# Mutations in a nanobody designed against a MalT-like TPR protein

The target was the MalT-like TPR region domain-containing protein from Alteromonas marina.

Target sequence: MAYEMAIQFKTQISAPHIAGLIGIVYLELTRYEDARNYLLEAYDFSKKKNNALIQGRFAEKIALVEYELLNADSSEKYFDQAIEIAQRSKDTPLLARSLLGKGKMLLRLADKEKSIEVVRSYYETALLLASNLDNKALYFDALLALSKLALSNGDIDIALTMY

Starting nanobody (VHH), numbered sequentially along the chain: QVQLQESGGGLVQPGGSLRLSCAASGSIFSNSVMGWYRQPPGKQREWVATINRGGSPIYADSVKGRFAISRDNAKNTVYLQMNDLKPEDTAVYYCNALNLTPSSWGQGTQVTVSS

Folding the sequences together gives this model.
Amino acid sequence: MAYEMAIQFKTQISAPHIAGLIGIVYLELTRYEDARNYLLEAYDFSKKKNNALIQGRFAEKIALVEYELLNADSSEKYFDQAIEIAQRSKDTPLLARSLLGKGKMLLRLADKEKSIEVVRSYYETALLLASNLDNKALYFDALLALSKLALSNGDIDIALTMY
Amino acid sequence: QVQLQESGGGLVQPGGSLRLSCAASGSIFSNSVMGWYRQPPGKQREWVATINRGGSPIYADSVKGRFAISRDNAKNTVYLQMNDLKPEDTAVYYCNALNLTPSSWGQGTQVTVSS
Repeated sequence: MAYEMAIQFKTQISAPHIAGLIGIVYLELTRYEDARNYLLEAYDFSKKKNNALIQGRFAEKIALVEYELLNADSSEKYFDQAIEIAQRSKDTPLLARSLLGKGKMLLRLADKEKSIEVVRSYYETALLLASNLDNKALYFDALLALSKLALSNGDIDIALTMY
Repeated sequence: QVQLQESGGGLVQPGGSLRLSCAASGSIFSNSVMGWYRQPPGKQREWVATINRGGSPIYADSVKGRFAISRDNAKNTVYLQMNDLKPEDTAVYYCNALNLTPSSWGQGTQVTVSS
């Protein structure tokens, strides 16, 4: 869509919606500072245009970038925004991905001992939501995260009941 | 096969309270993650709350601070205490469990918030 629009008008890649796609590519390339710059541009544009669907997607990606950059407060802020937007827009895949991501952020960047049960709750909620979707990749990601958490705490029974 | 039965719905005035129950058949309830969902009239089903088997809850933003999910593993029952009810809480409420495969939904219980 955005790429085709730029081609249709024969413009250089500078449109805010195309910036979002470039930011996602930089995220996949682990170029986190570049990804952040492009994703924030796209997020700010989508917010000004009140486009919740695009805003939620870019909020999730910004949260992932901030997680990789170890920016806990910013990562949490953008995961919370992605979660709120996903609920408002009824985007269940985004909701599940964002809950899973918030759990991983809390585990890595917060006090681990105080956050284990909270992390488990986020992972299990993501897994429950994914189980009601035809999205096997998301289900597996949530299951793997939960299984790793369960094994690290000696809770093998949770891993067994998921299969 | 686990079966889930929702109950406790009804008509209530704004600001009122209701307590929903979800009774599960079968012994696997104690190992299940349980959730409440709702479907407002003419809208898609939406997630409301989840409780893990250890009793730790997570809530949707729209109900946080007003609703409380809890579980009684001895009775194979999950509860949703709904306080400060608003007209937008009007919906059919459903429970679900992680171990229901394929996912199936029961009849639910109707909650109507109207003056």

All structures and binding outcomes described here were predicted in silico, and none was measured.

## Round 1: N52D and A97S

In the starting binder, N52 in CDR2 hydrogen-bonded to target S121, and A97 in CDR3 grazed target L128. Together, N52D and A97S were predicted to strongly disfavor complex formation. The variant could not be placed reliably and was dropped. Aspartate may have been repelled by the nearby target residues E117 and E124, although neither mutation was tested alone.

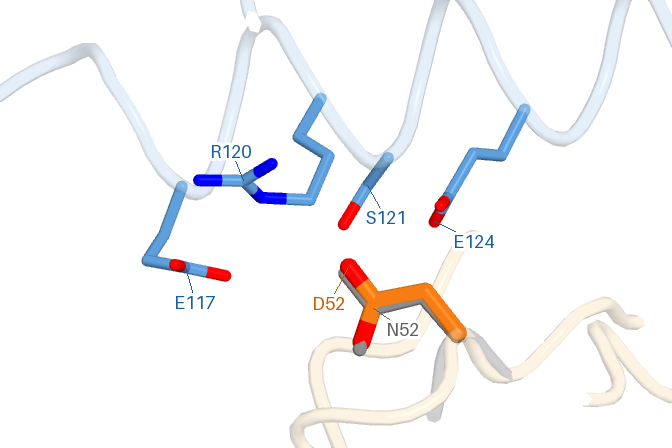
N52D overlaid on the earlier pose near target E117, R120, S121 and E124, with the old side chain in gray, the new one in orange and target residues in blue. Dashes in these pictures mark polar contacts in a single prediction; the description keeps to bonds found in a majority of the models.

## Round 2: N52R and S103T

This round replaced binder N52, hydrogen-bonded to target S121, and S103 in CDR3, hydrogen-bonded to target N132. When N52R and S103T were put into the binder, predicted affinity fell sharply. No dependable binding mode emerged, and the starting design remained the current lead. Arginine may have been too long for the site, but a cost from the branched threonine could not be excluded.

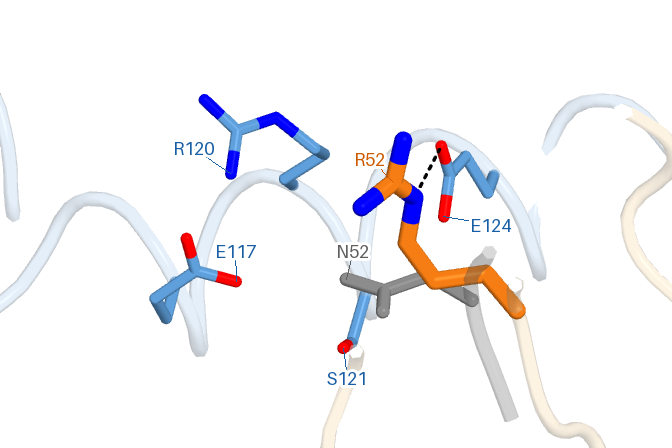
N52R with target E117, R120, S121 and E124.

## Round 3: S56G and N96Y

Binder S56 in CDR2 lightly contacted target E117 and S121, while N96 in CDR3 just reached target N132. The pair S56G and N96Y greatly weakened predicted affinity. The binder's position became uncertain, and both mutations were discarded. Crowding by the tyrosine ring and a CDR2 loop loosened by glycine were both plausible causes.

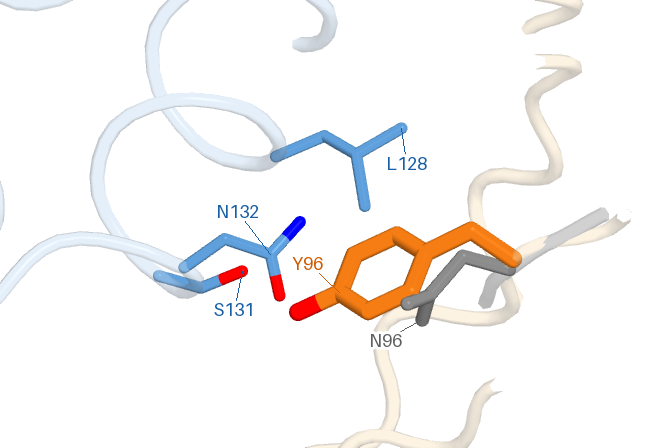
N96Y superimposed on the earlier pose, with target L128, S131 and N132.

## Round 4: S103N

The hydroxyl-bearing S103 in binder CDR3 formed a hydrogen bond with target N132. Carrying S103N, the binder was improved in predicted binding relative to the current lead. The new asparagine rested against target N132, with hydrogen bonds involving both its own backbone and that of N132. Its longer, polar side chain probably allowed a closer fit to this end of the target helix. The variant became the current lead.

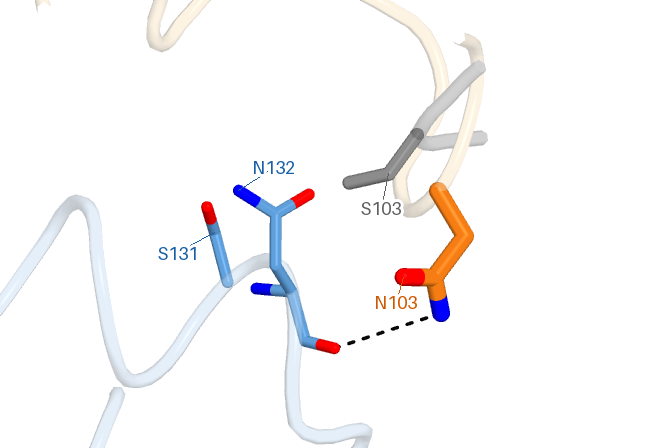
S103N beside target S131 and N132.

## Round 5: A97G

Binder A97 in CDR3 made only marginal contact with target L128. A97G appeared to leave computed affinity about where it was. Glycine kept the same faint contact, suggesting that the alanine methyl group contributed little. The mutation was not carried forward.

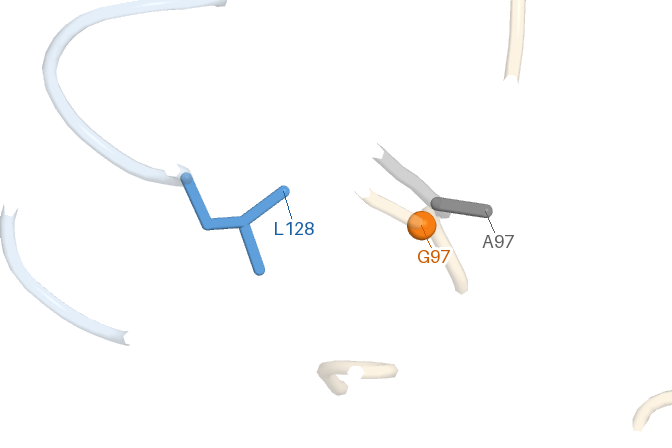
A97G beside target L128.

## Round 6: S56N and P102L

In the current lead, the backbone of S56 hydrogen-bonded to target S121, and P102 in CDR3 brushed target S131 and N132. S56N with P102L was predicted to leave complex formation essentially unaffected.

Binder N56 only skimmed target E117 and S121, L102 had no persistent partner, and N103 lost its backbone-mediated hydrogen bonds with target N132. Meanwhile, binder Y37 gained packing against target L128 and N132, as did binder L98 against target S131. These gains and losses may have cancelled out. Neither mutation was kept.

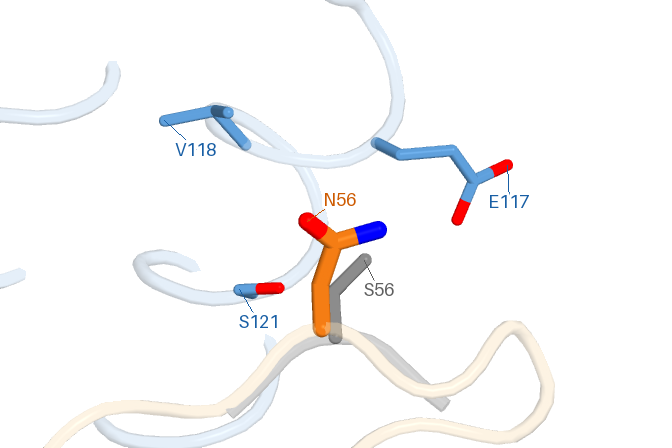
S56N with target E117, V118 and S121.

## Round 7: N103P

Binder N103 engaged target N132 through packing and backbone-mediated hydrogen bonds. When N103P was introduced, predicted affinity fell. Proline made only glancing contact with target S131 and N132, and new packing between binder Y37 and target L128 did not compensate. Proline has neither a backbone NH nor a polar side chain, which probably explained the lost bonds. N103 was retained.

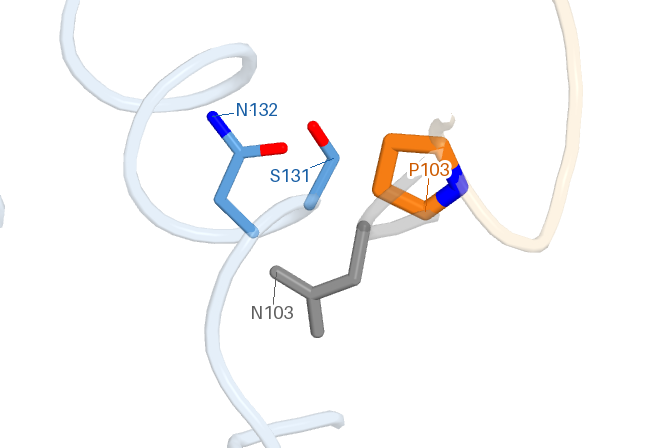
N103P next to target S131 and N132.

## Round 8: N52I and L98V

In the current lead, N52 hydrogen-bonded to target E117 and S121, and L98 in CDR3 lay against target L127 and L128. Combining N52I and L98V severely weakened modelled affinity. No well-defined complex resulted, and the pair was rejected. An isoleucine side chain cannot form hydrogen bonds, and valine has less reach than leucine, so either mutation could have been responsible.

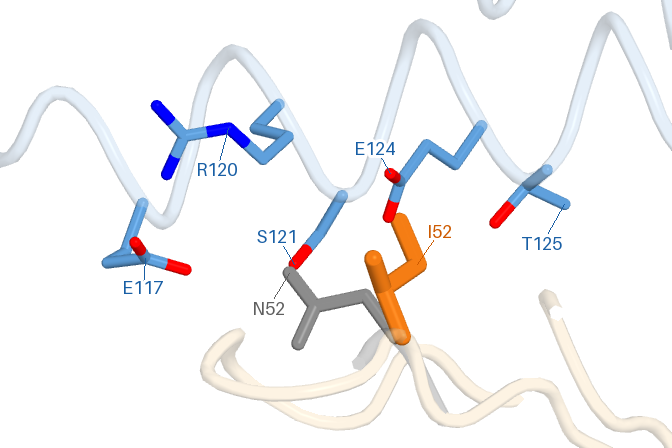
N52I overlaid on the earlier pose, with target E117, R120, S121, E124 and T125.

## Round 9: R53P and S56T

Within binder CDR2, R53 loosely contacted target E124 and I158, and S56 bonded through its backbone to target S121. With R53P and S56T, the binder was greatly impaired in predicted binding relative to the current lead. It had no reliable placement and was set aside. Proline may have distorted the loop next to binder N52, although this round did not separate its effect from that of threonine.

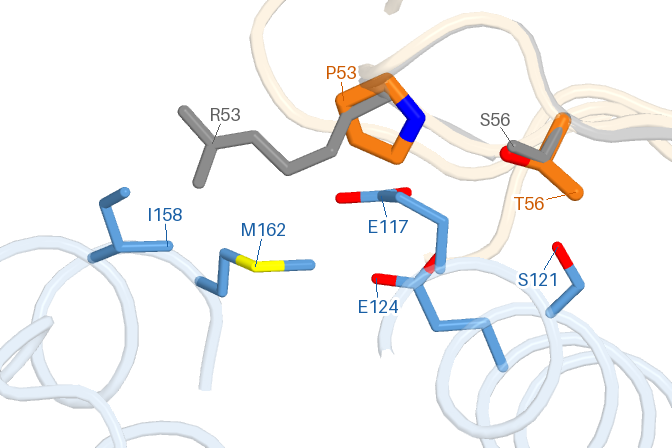
R53P and S56T superimposed on the earlier pose, with target E117, S121, E124, I158 and M162.

## Round 10: T50N

Binder T50 in CDR2 sat against target T125. T50N appeared to leave computed affinity far lower. Asparagine kept that contact and added a hydrogen bond to T125, while binder framework residues E46 and W47 gained packing with target K90 and L95, respectively.

However, binder N52 lost its hydrogen bonds to target E117 and S121, and binder S56 lost its backbone bond to S121. The local gain therefore seemed to come at the expense of the rest of CDR2, which the compact threonine may have helped to seat. T50 was retained.

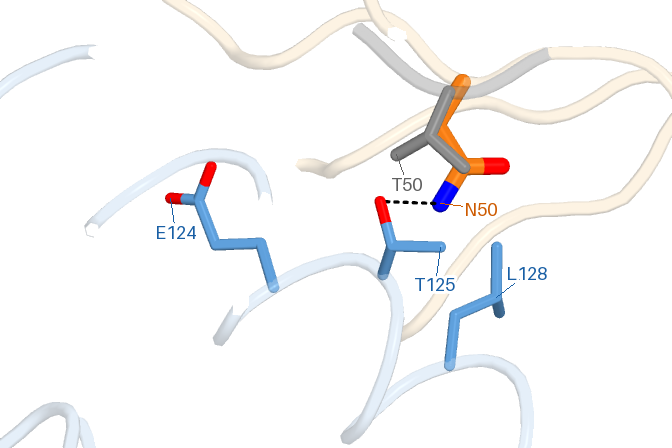
T50N with target E124, T125 and L128.

## Round 11: N103Q

Binder N103 in CDR3 lay against target N132 and hydrogen-bonded with it. N103Q was predicted to disfavor complex formation. Glutamine made no lasting contact with the target, although binder Y37 gained packing with target L128. Because glutamine carries the same amide one methylene farther out, the site appeared sensitive to length as well as polarity. The current lead kept its asparagine.

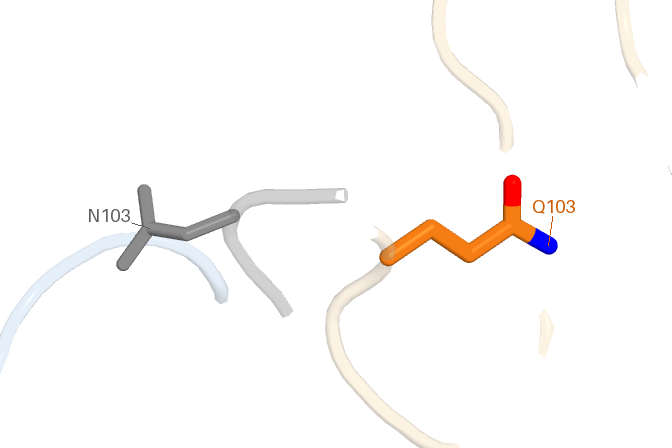
N103Q, with the previous binder overlaid on the new pose.

## Round 12: G54H and S56T

In binder CDR2, G54 had no stable target contact, and S56 formed a backbone hydrogen bond to target S121. When G54H and S56T were put into the binder, predicted affinity rose.

H54 both packed against and hydrogen-bonded to target E117 and R120. T56 preserved the backbone bond and added packing with target E117 and V118. Nearby, binder T50 gained a hydrogen bond to target T125, while binder N52 gained a bond to the backbone of target E117 and closer contact with S121.

Histidine can donate and accept hydrogen bonds, which probably suited these oppositely charged target residues, and the threonine methyl group may have complemented target V118. Neither mutation could be credited alone, but the result pointed to R53P as the likelier liability in round 9. Both joined S103N in the current lead.

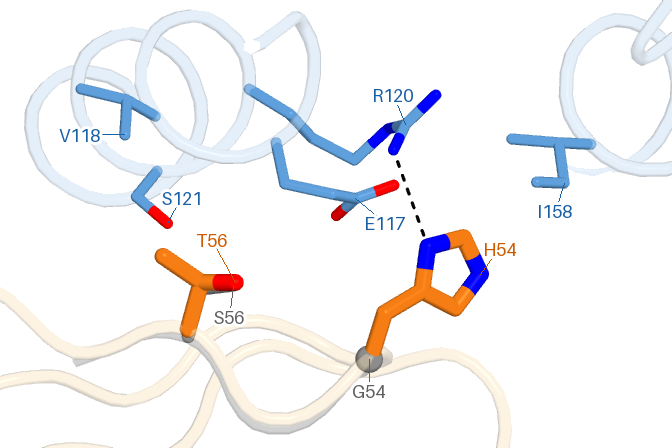
G54H and S56T with target E117, V118, R120, S121 and I158.

## Round 13: V33I

Binder V33 in CDR1 rested against target E124. V33I markedly weakened predicted affinity. Isoleucine still contacted E124, and binder T56 gained packing with target S121, but the contacts that binder T50 and N52 had acquired in round 12 disappeared. The extra carbon may have acted as a wedge that shifted CDR2 on the target helix. V33 was retained.

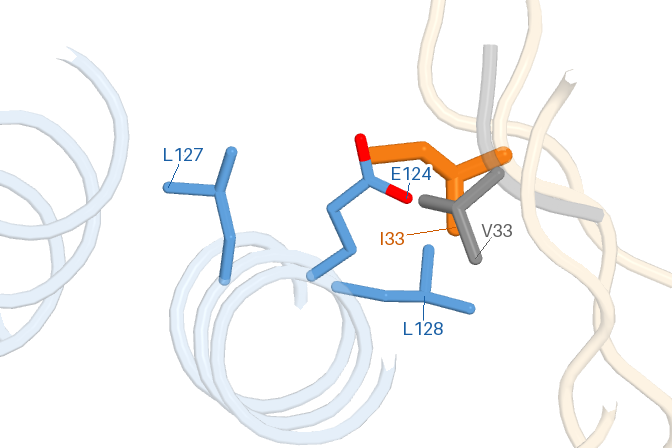
V33I with target E124, L127 and L128.

## Round 14: N52Y and I58L

Binder N52 hydrogen-bonded to target E117 and S121, while I58, also in CDR2, nestled against target S121 and Y122. Carrying N52Y and I58L, the binder was severely impaired in modelled binding compared with the current lead.

It also moved to a different surface. Y52 contacted target P16, E41, D44 and F45, hydrogen-bonding to D44, and L58 met target F45, K48 and K49. The move suggested that the original site no longer accommodated CDR2, perhaps because of the bulky tyrosine, though leucine may have contributed. The variant was dropped.

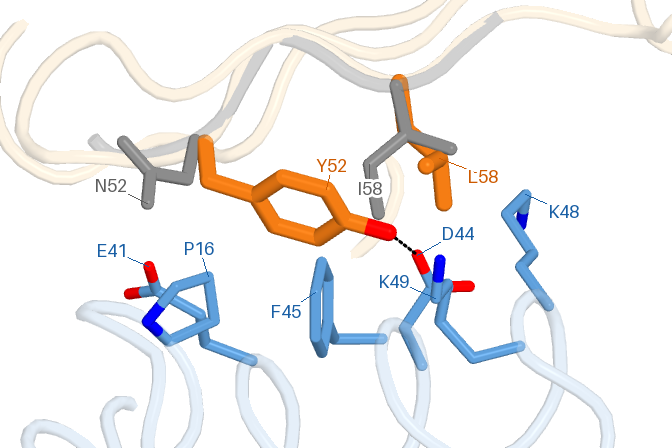
N52Y and I58L near target P16, E41, D44, F45, K48 and K49, with the previous binder overlaid on the new pose.

## Round 15: I58Y

Binder I58, which abutted target S121 and Y122, was next mutated alone. I58Y appeared to leave predicted affinity much lower. Without a trustworthy pose, no new contacts were available to explain the loss. A rigid aromatic ring may simply have been too large for the space, and the current lead kept I58.

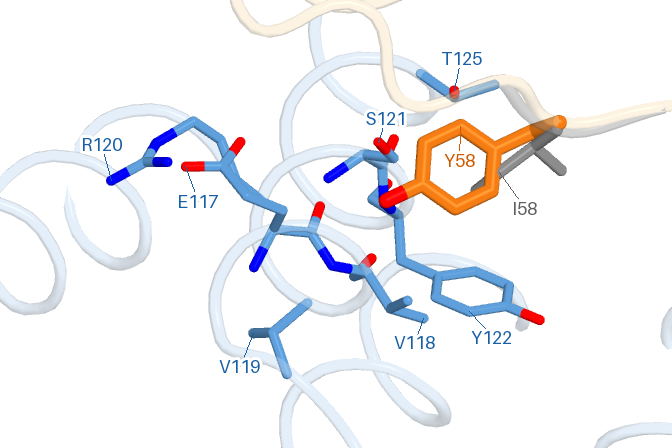
I58Y superimposed on the earlier pose, with target E117 through Y122 and T125.

## Round 16: N52H

Binder N52 hydrogen-bonded to the side chain and backbone of target E117, and both bonded to and lay against target S121. N52H was predicted to disfavor complex formation. Histidine instead packed with and hydrogen-bonded to target E124.

Binder R53 lost the salt bridge and backbone hydrogen bond that it made with E124 in the current lead, and binder H54 lost its hydrogen bond to target E117. The ring thus seemed to compete with R53 while failing to replace the interactions of asparagine. N52 was retained.

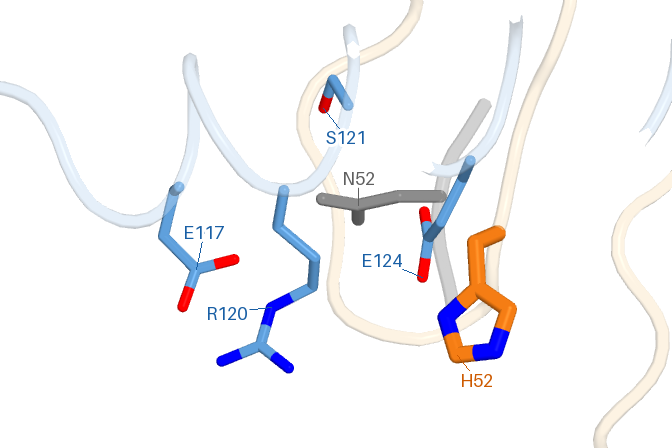
N52H with target E117, R120, S121 and E124.

## Round 17: G35R

Binder G35 in CDR1 lay just within reach of target L128. When G35R was introduced, computed affinity fell steeply. No credible bound arrangement was found, and the mutation was rejected. A long, charged side chain probably had little room beside the hydrophobic target residues L128 and L129.

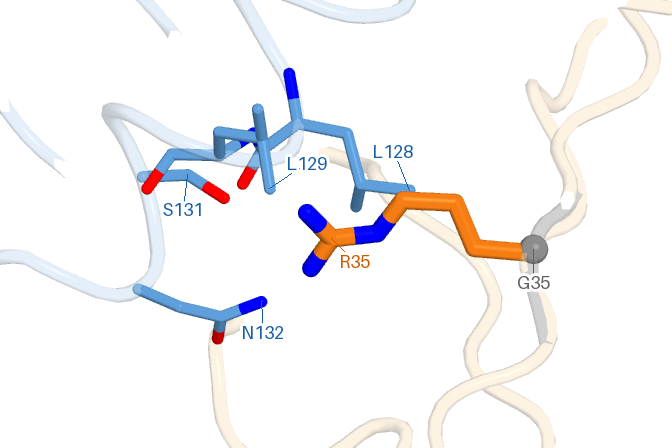
G35R overlaid on the earlier pose, with target L128, L129, S131 and N132.

## G54H, S56T and S103N combined

The best design overall came from round 12 and carried G54H, S56T and S103N. It was predicted to bind far better than the starting nanobody, and its interface was modelled with confidence.

Final sequence: QVQLQESGGGLVQPGGSLRLSCAASGSIFSNSVMGWYRQPPGKQREWVATINRHGTPIYADSVKGRFAISRDNAKNTVYLQMNDLKPEDTAVYYCNALNLTPNSWGQGTQVTVSS

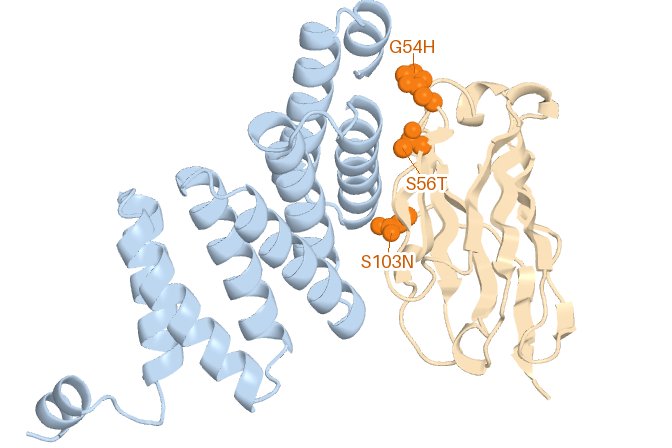
The whole final complex, with the target in pale blue, the binder in pale orange and the side chains introduced by G54H, S56T and S103N as orange spheres.

## What the predictions favored against this target

The predictions favored a closely fitted CDR2 along the helical target segment from E117 to T125. Binder position 52 was best served by a short amide bonding to target E117 and S121. H54 and T56, favored as a pair, extended the contact to target R120 and V118. Binder R53 supplied a positive charge for target E124, while the β-branched binder residues V33, T50 and I58 fitted against target E124, T125 and Y122, respectively.

Farther along the helix, binder L98 and the framework aromatics Y37 and W47 covered the hydrophobic target stretch from L127 to L129. Target N132 was hydrogen-bonded by binder N96 and N103, and asparagine was preferred over serine, proline and glutamine at position 103. In the framework, binder E46 formed a salt bridge with target K90, and binder D61 hydrogen-bonded to target Q87. The framework positions were never mutated, so their value was inferred from contacts alone.

The predictions argued against added bulk at binder positions 33, 35 and 58, and against a new hydrogen bond that cost neighboring ones, as with T50N and N52H. Every variant that replaced N52 lost predicted affinity, although only histidine was tested alone. R53P, N96Y and L98V were also suspect, but each appeared only alongside another mutation. Overall, the favored binder kept the size and shape of its central side chains and added polar contacts toward the ends of the target helix.